# Reading a nanobody interface with a DUF1364 protein

The target was a DUF1364 domain-containing protein from Pseudomonadota, possibly a single domain of it, and the binder was a nanobody (VHH).

Target sequence: MTDLRKLARGQPCQLRLPGICNHDNETTVLAHVKAGWCGSSKPPDICGIWMCSNCHDVFDGRRYSEYSRTELDAEALRALTQQLVWYVRHGVVRW

Starting nanobody: QVQLQESGGGLVQAGGSLRLSCAASGSIGILDWMGWYRQAPGKEREQVAGITDSGRIGYADSVKGRFTISRDNDTVYLQMNSLKPEDTAVYYCAADVFSPFSPLLFKSYWGQGTQVTVSS

Folding the sequences together gives this model.
């Protein structure tokens, strides 16, 4: 079974928020996206985005920014689709 | 395969202005993101400003209202007004190319840096 959290190590941040992103691949983690997810349960790892520490803090609301939730979710959608393409091309997800 | 060439740095008194330029050259790729980072001695590198290929722009809070990023094809500019001594740093241009077939999803390219020194 492929460990999606380990695959995030060293990847460039996919959110890449202008004015926020640190472009430090060493800080990248798999950050879970809760869009459409209810309650306290955690989304599965396939619903995760490779985010640097700065973008992750803003996305999760730990750090203030002028980005609205709508803007953050739009960037998350883009990031998820780009990661899905990468997953298929590298044999992580069969298509 | 992409080279980034910065220019426009130098010494300026507080309250002054400088304009940084960064020209990309080399193998053609789509420059998905261009931006500016800075690093002062003993500090972590921070993004100052960025611009995406779709035109989304953002700034660090410390420079908002004073700095303006713009892009013309493969060249990115940073207009720096009302400069303060705390803006003293090496400024780096950066660019991202989407690389879905490579082990890294984006390939990032960095300039060599240009010194900006703001005296009081």
């Amino acid at each position: 079974m492929t460990d999606l959290r380990k695959l995030a190590r060293g990847q460039p941040c996919q959110l890449r928020l202008p004015g926020i992103c640190n472009h430090d691949n060493e800080t990248t983690v798999l950050a879970h996206v809760k869009a459409g997810w209810c309650g306290s349960s955690k989304p599965p790892d396939i619903c995760g985005i490779w985010m640097c520490s700065n973008c992750h803090d803003v996305f999760d609301g730990r750090r203030y920014s002028e980005y609205s939730r709508t803007e953050l979710d739009a960037e998350a959608l883009r990031a998820l689709t780009q990661q899905l393409v990468w997953y298929v091309r590298h044999g992580v997800v069969r298509w | 395969q992409v080279q980034l060439q910065e220019s426009g740095g130098g010494l300026v008194q507080a309250g002054g202005s400088l304009r940084l330029s960064c020209a990309a050259s080399g193998s053609i790729g789509i420059l998905d993101w261009m931006g500016w980072y800075r690093q002062a001695p003993g500090k972590e590198r921070e993004q100052v400003a960025g611009i995406t290929d779709s035109g989304r722009i953002g700034y660090a809070d410390s420079v908002k209202g004073r700095f303006t990023i713009s892009r013309d094809n493969d060249t990115v500019y940073l207009q720096m007004n009302s400069l303060k001594p705390e803006d003293t740093a090496v400024y780096y241009c950066a660019a991202d190319v989407f690389s879905p077939f490579s082990p890294l999803l984006f390939k990032s390219y960095w300039g060599q840096g240009t010194q900006v020194t703001v005296s009081s």

Residues are numbered sequentially along each chain, without an antibody numbering scheme. Every structure here, and every gain, loss or lack of change, was estimated by computation rather than measured.

The starting design met the target with its CDRs and part of its framework. Against the target's loop from Arg16 to His23, it placed Asp32 and Trp33 of CDR1, Thr52 of CDR2, Asp96 of CDR3 and the framework residues Tyr37, Gln47 and Trp110. Its Arg56 and Lys64 paired with target glutamates. The stretch of CDR3 from Phe98 to Phe106 spanned the target's loop around Gln11 and the helical surface from Gln82 to His90.

Each variant was made from, and compared with, the best design up to that point, called the parent sequence.

## 1. G58R

The binder's Gly58, in CDR2, only grazed the target's Pro18, Gly19 and Tyr67. With arginine there, the variant was predicted to bind far more weakly. It could not be placed reliably on the target, so its contacts are unknown. A glycine so near the partner may leave no room for a side chain.

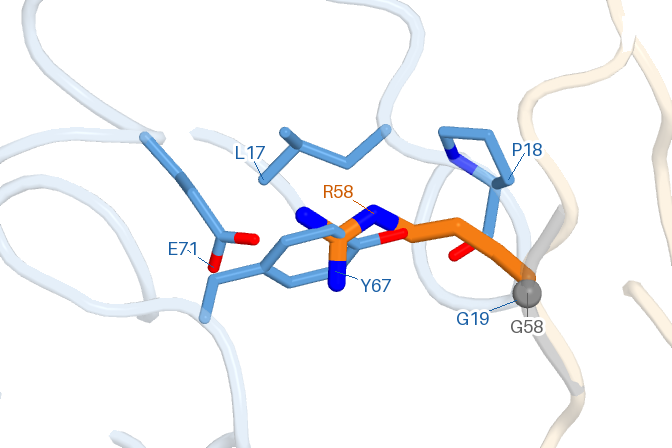
G58R laid onto the parent's pose near target Pro18, Gly19 and Tyr67, with the old residue gray, the new one orange and target residues blue. Dashes in these pictures mark polar contacts in a single prediction; the description keeps to bonds found in a majority of the models.

## 2. D96L

In the binder's CDR3, Asp96 rested against the target's Arg16 and hydrogen-bonded to His23. Changing it to leucine sent computed binding sharply down, and no dependable pose emerged. Leucine can neither accept a hydrogen bond nor complement a nearby arginine's charge, which probably made it a poor match for this polar site.

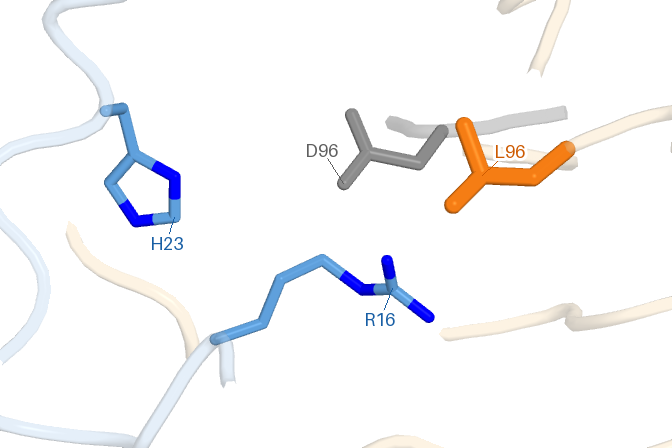
D96L beside the target's Arg16 and His23.

## 3. D96S

Serine, small and polar, was next to replace the binder's Asp96 beside target Arg16 and His23. This variant ranked worse than the parent sequence, and its placement was uncertain. A hydroxyl can form hydrogen bonds, but serine's shorter reach and lack of charge may have kept it from standing in for aspartate.

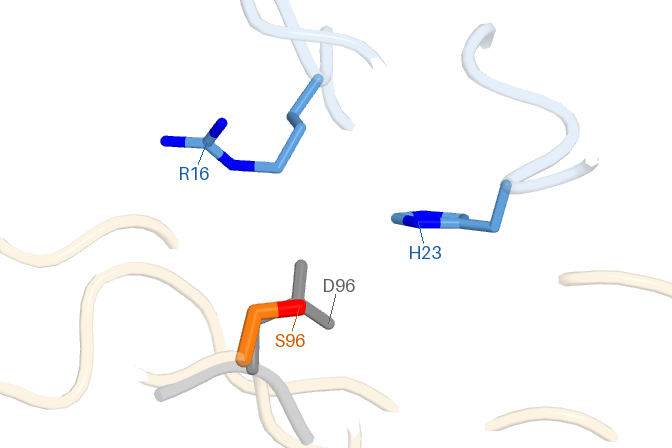
The D96S site, with target Arg16 and His23.

## 4. R56Q

Arg56, in the binder's CDR2, lay against the target's Pro18 and Tyr67 and formed salt bridges with Glu71 and Glu75 on a helix. The glutamine variant was expected to be a much weaker binder. The modelling did not settle on a pose, but a neutral amide cannot form salt bridges, and their loss was a likely cause.

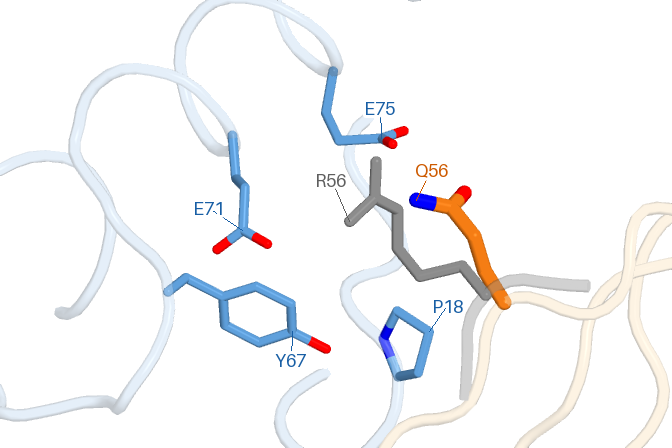
R56Q superimposed on the parent's pose, with target Pro18, Tyr67, Glu71 and Glu75.

## 5. D96V

Here the binder's Asp96, neighbour to target Arg16 and hydrogen-bond partner of His23, became valine. The variant underperformed in silico and gave no trustworthy complex. Valine is close to aspartate in size but branched and nonpolar, suggesting that filling the space was not enough.

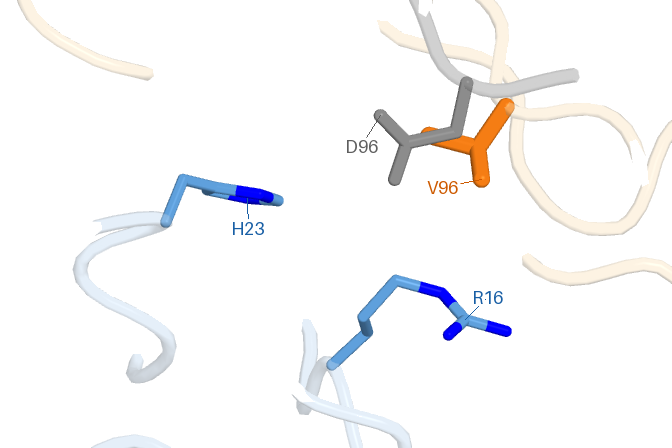
Target Arg16 and His23 around the D96V mutation.

## 6. L104S

The binder's Leu104, in CDR3, leaned on the target's Gln11 and Pro12. With serine in its place, computed binding stayed about the same. Ser104 kept contact with Pro12 and hydrogen-bonded to Gln11, while the binder's Pro100 lost contact with target Arg89. The new polar bond may have offset the lost packing. The parent sequence kept its leucine.

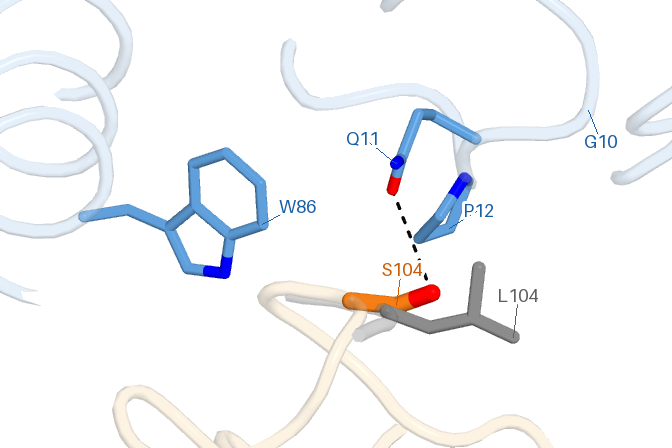
L104S near the target's Gly10, Gln11, Pro12 and Trp86.

## 7. G58W

Tryptophan was substituted for the binder's Gly58, which had only faint contact with target Pro18, Gly19 and Tyr67. The variant ranked far worse, and its position on the target was unresolved. Aromatic rings often stack well against proline and tyrosine, but only given space, which this site appeared to lack.

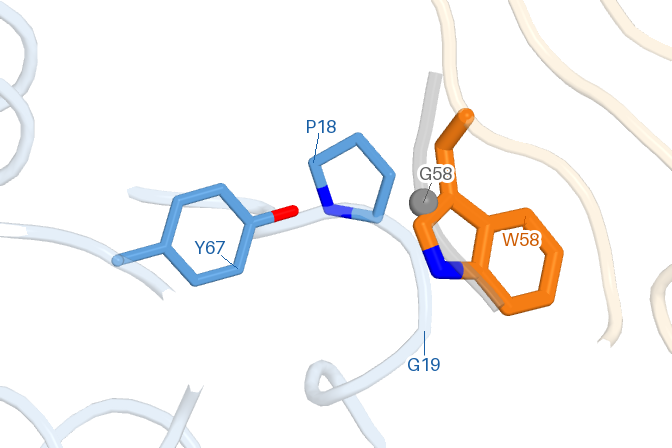
G58W with the target's Pro18, Gly19 and Tyr67.

## 8. D96E

This mutation kept the charge of the binder's Asp96, next to target Arg16 and His23, and lengthened the side chain by one methylene. The variant was predicted to bind more weakly.

Glu96 formed a salt bridge with Arg16 and kept the hydrogen bond to His23. The binder also gained hydrogen bonds from Gln47 to target His23 and from Ser54 to Glu75, and its Phe98 reached target Val85. However, its Tyr37 and Gln47 lost their bonds to the backbone of target Cys21, and Gln47 no longer lay against Gly19. The extra length may have nudged the framework off this loop, outweighing the gains.

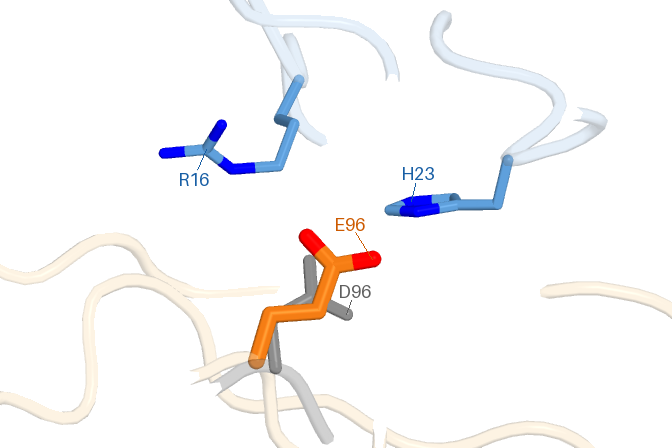
D96E alongside target Arg16 and His23.

## 9. G58Y

The binder's Gly58, at the edge of contact with target Pro18, Gly19 and Tyr67, was changed to tyrosine. Computed binding fell steeply, and there was no reliable pose to inspect. As with arginine and tryptophan, crowding was a plausible explanation.

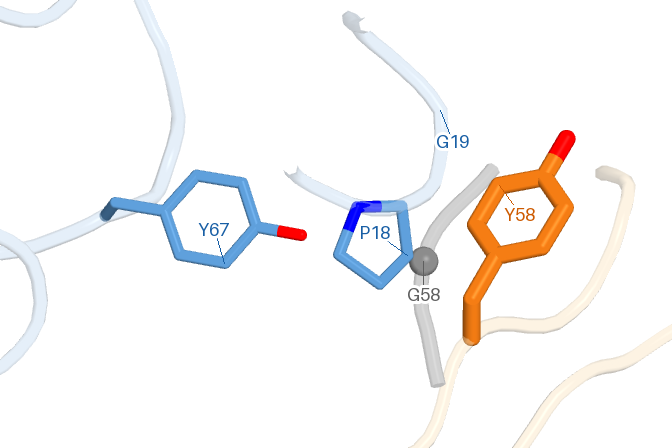
The G58Y site facing target Pro18, Gly19 and Tyr67.

## 10. Y59L

Tyr59, in the binder's CDR2, just brushed the target's Pro18 and Gly19. Replacing it with leucine gave a variant expected to be a far weaker binder, with no well-defined placement. Such slight contacts do not explain the result; the tyrosine may instead have supported the nanobody's own structure.

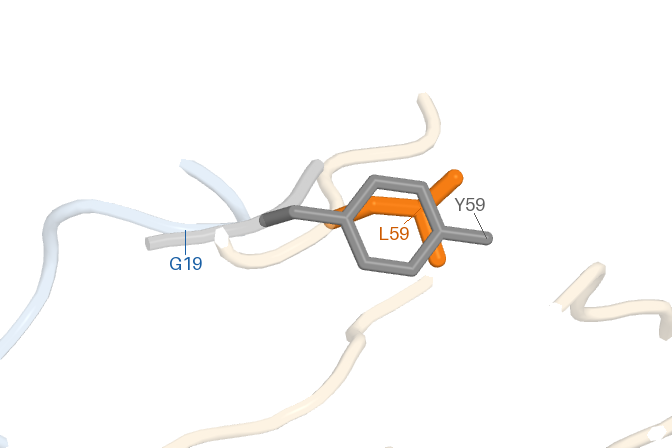
Y59L near the target's Gly19.

## 11. G50W

The binder's Gly50, at the start of CDR2, made only glancing contact with target Pro18 and Gly19. A tryptophan here underperformed badly in silico, leaving the binding pose in doubt. The small glycine probably allowed the target's loop to approach closely, and an indole ring would have obstructed it.

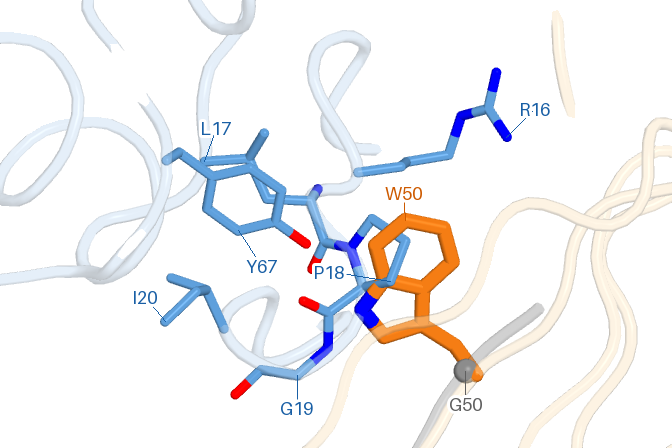
G50W overlaid on the parent's pose, with the target's Arg16 to Ile20 and Tyr67.

## 12. D32E

In CDR1, the binder's Asp32 formed a salt bridge with the target's Arg16. When it was lengthened to glutamate, the variant was predicted to bind more tightly. Glu32 retained the salt bridge and added a hydrogen bond to target Gln82, so the extra reach apparently let one carboxylate serve both partners. D32E was carried forward into the parent sequence.

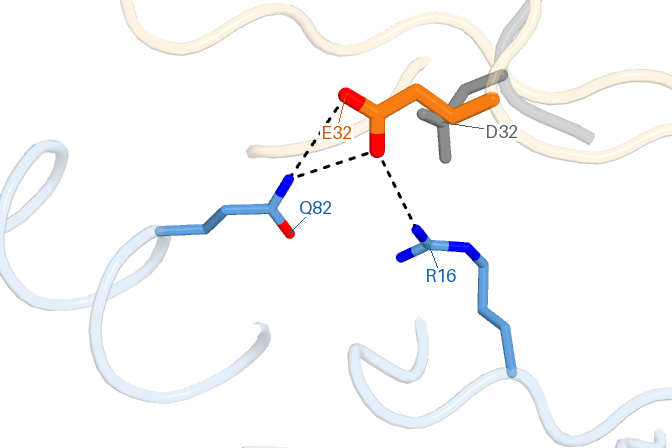
D32E with the target's Arg16 and Gln82.

## 13. F101D

The binder's Phe101, in CDR3, lay against the target's Arg89, with its backbone hydrogen-bonded to His90. Aspartate in its place raised computed binding. Asp101 formed a salt bridge with Arg89, and this charge pairing seemed to suit the arginine better than contact with an aromatic ring. F101D joined D32E in the parent sequence.

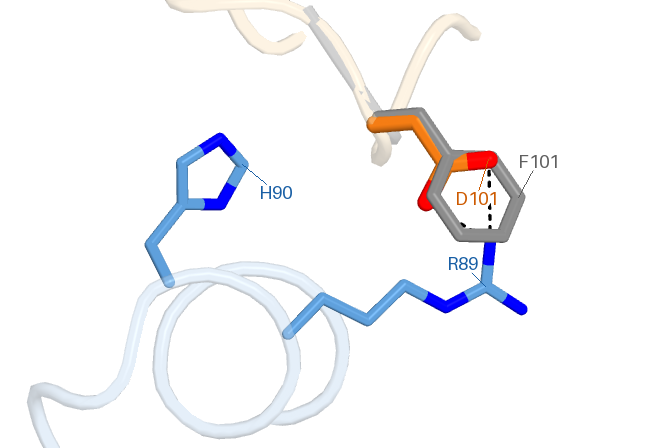
F101D beside target Arg89 and His90.

## 14. D101G

The binder's new Asp101, paired with target Arg89, was then reduced to glycine. The variant ranked worse. Gly101 scarcely reached Arg89 or His90, although the binder's Pro100 gained contact with target Val85. This suggested that aspartate contributed through its own salt bridge, beyond simply displacing phenylalanine, though glycine may also have loosened the loop. Asp101 was retained.

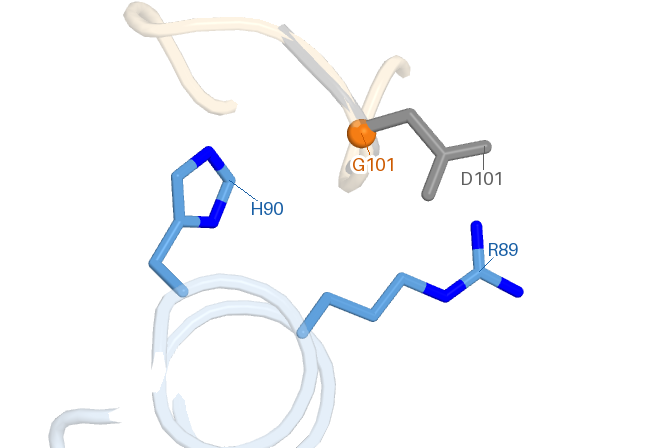
The D101G site, with target Arg89 and His90.

## 15. D96Y

In the current parent sequence, the binder's Asp96 made a salt bridge with target Arg16 as well as its hydrogen bond to His23. Mutation to tyrosine was predicted to make binding much weaker.

Tyr96 contacted both residues and still hydrogen-bonded to His23, and the binder's Pro100 picked up target Val85. Yet neither position 96 nor the binder's Glu32 now formed a salt bridge with Arg16, and its Tyr37 lost the bond to target Cys21 and the contact with Asn22. The bulky ring probably disturbed its neighbours. Taken together, the replacements at 96 pointed to a need for both negative charge and short length.

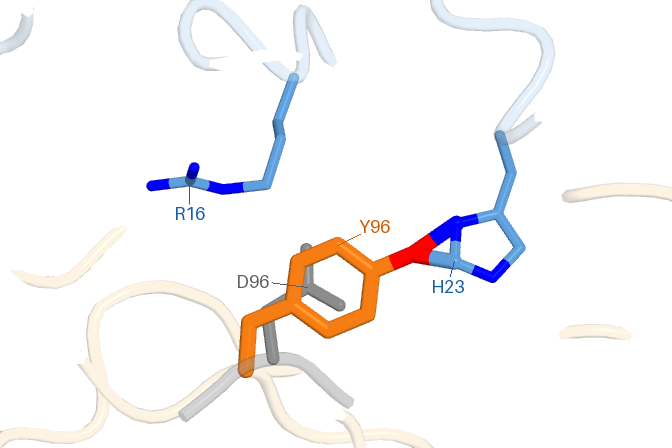
D96Y against the target's Arg16 and His23.

## 16. G58N

Asparagine, a modest polar residue, replaced the binder's Gly58 where it skimmed target Pro18, Gly19 and Tyr67. This variant ranked far worse and could not be positioned with confidence. Charged, aromatic and small polar side chains had all fared alike, suggesting that the site needed glycine's minimal size or its backbone freedom.

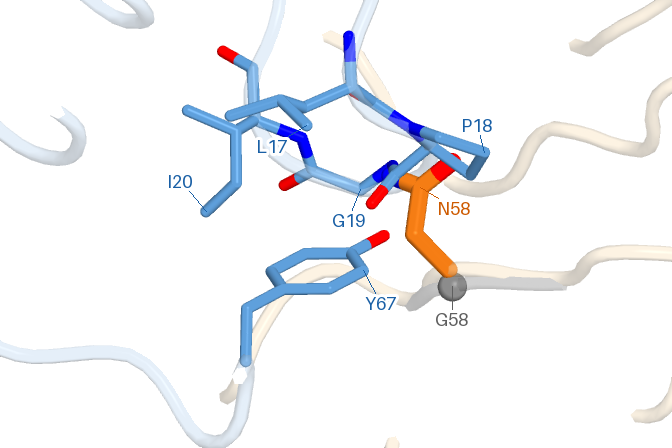
G58N placed on the parent's pose, with the target's Leu17 to Ile20 and Tyr67.

## 17. F106G

Phe106, in the binder's CDR3, was in contact with the target's Pro12, Gln14, Arg16 and Gln82. With glycine there, the variant outperformed the parent sequence in silico.

Gly106 retained only a trace of contact with Pro12. However, the backbone of the binder's Leu105 gained a hydrogen bond to target Gln14, and its Asp96 now nestled against His23. Removing the ring from these largely polar surroundings, or making the backbone more flexible, may have let CDR3 settle more closely. F106G was added to the parent sequence.

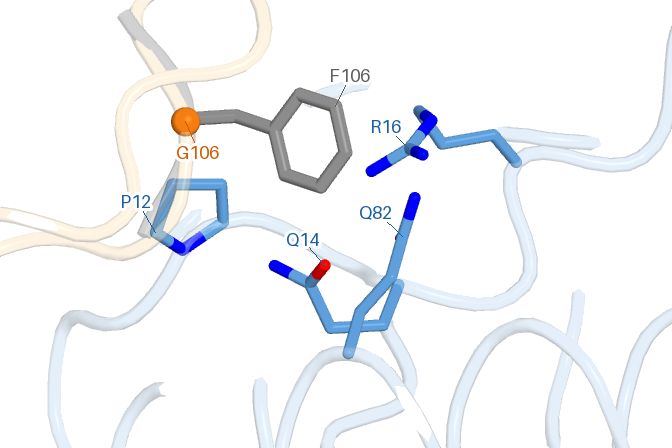
F106G among the target's Pro12, Gln14, Arg16 and Gln82.

## 18. F98L

The binder's Phe98, also in CDR3, rested on the target's Gln82. Its leucine variant was expected to be a much weaker binder and yielded no credible pose. The Gln82 contact alone hardly accounts for so large a drop, so the ring may also have helped to shape CDR3.

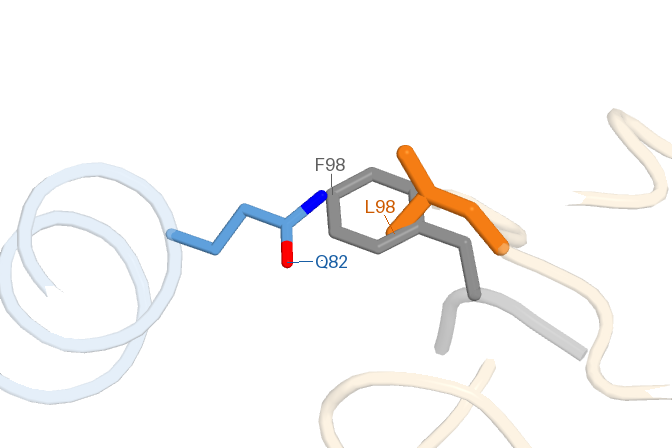
F98L next to the target's Gln82.

## 19. R56L

Leucine replaced the binder's Arg56, which lay along target Pro18, Tyr67, Glu71 and Glu75 and formed salt bridges with the glutamates. Computed binding went down.

Leu56 touched the same residues but without the salt bridges. Elsewhere, the binder's Trp33 lost a hydrogen bond to the backbone of target Arg16, its Tyr37 lost contact with Asn22, and its Asp96 lost packing against His23. Neither leucine nor glutamine matched arginine, which implied that the positive charge mattered.

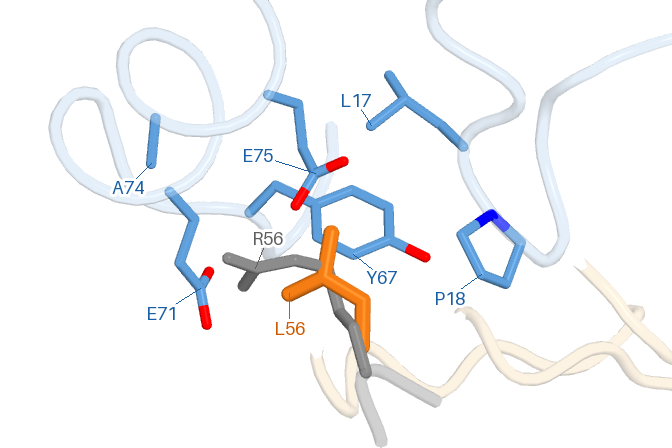
R56L with target Pro18, Tyr67, Glu71 and Glu75.

## The resulting design

The best design overall combined D32E, F101D and F106G. It ranked far better than the starting nanobody, and its interface was predicted with confidence.

Final sequence: QVQLQESGGGLVQAGGSLRLSCAASGSIGILEWMGWYRQAPGKEREQVAGITDSGRIGYADSVKGRFTISRDNDTVYLQMNSLKPEDTAVYYCAADVFSPDSPLLGKSYWGQGTQVTVSS

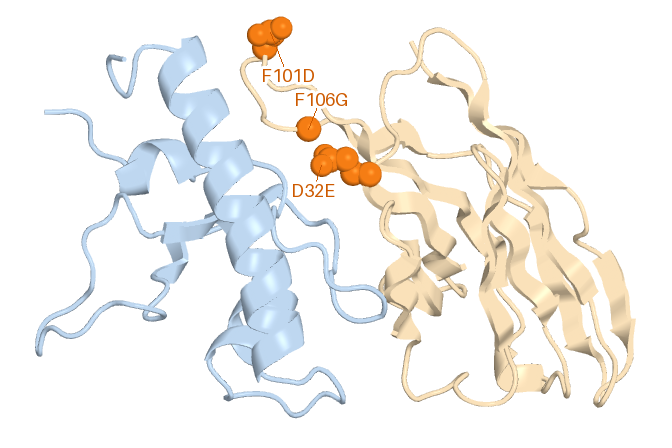
The whole final complex, with the target pale blue, the binder pale orange and the side chains that differ from the start as orange spheres.

## What this target wants from a binder

The predictions favored matching the target's charges with side chains of suitable length. Around target Arg16, that meant glutamate at binder position 32, where it also reached Gln82, and aspartate at 96, where it bonded to His23. Target Arg89 was best met by aspartate at 101, and the acidic Glu71 and Glu75 by arginine at 56.

The binder's Trp33, Tyr37 and Gln47 hydrogen-bonded to the backbone of the target's loop from Arg16 to Cys21. Its Leu105 lay against target Gln14, Trp50, Gln82, Gln83 and Trp86, while the CDR3 backbone bonded to Gln11, Gln14, Trp86 and His90. These contacts were not tested directly by mutation, though several weaker-ranked variants disturbed the hold on that loop.

The modelling also favored leaving room, with glycine at binder positions 50, 58 and 106, and keeping the aromatic Tyr59 and Phe98 over leucine. Position 104 accepted leucine or serine about equally. On these predictions, the changes to avoid were adding bulk against the target's Pro18 and Gly19, removing the charge at binder positions 56, 96 or 101, and lengthening the side chain at 96.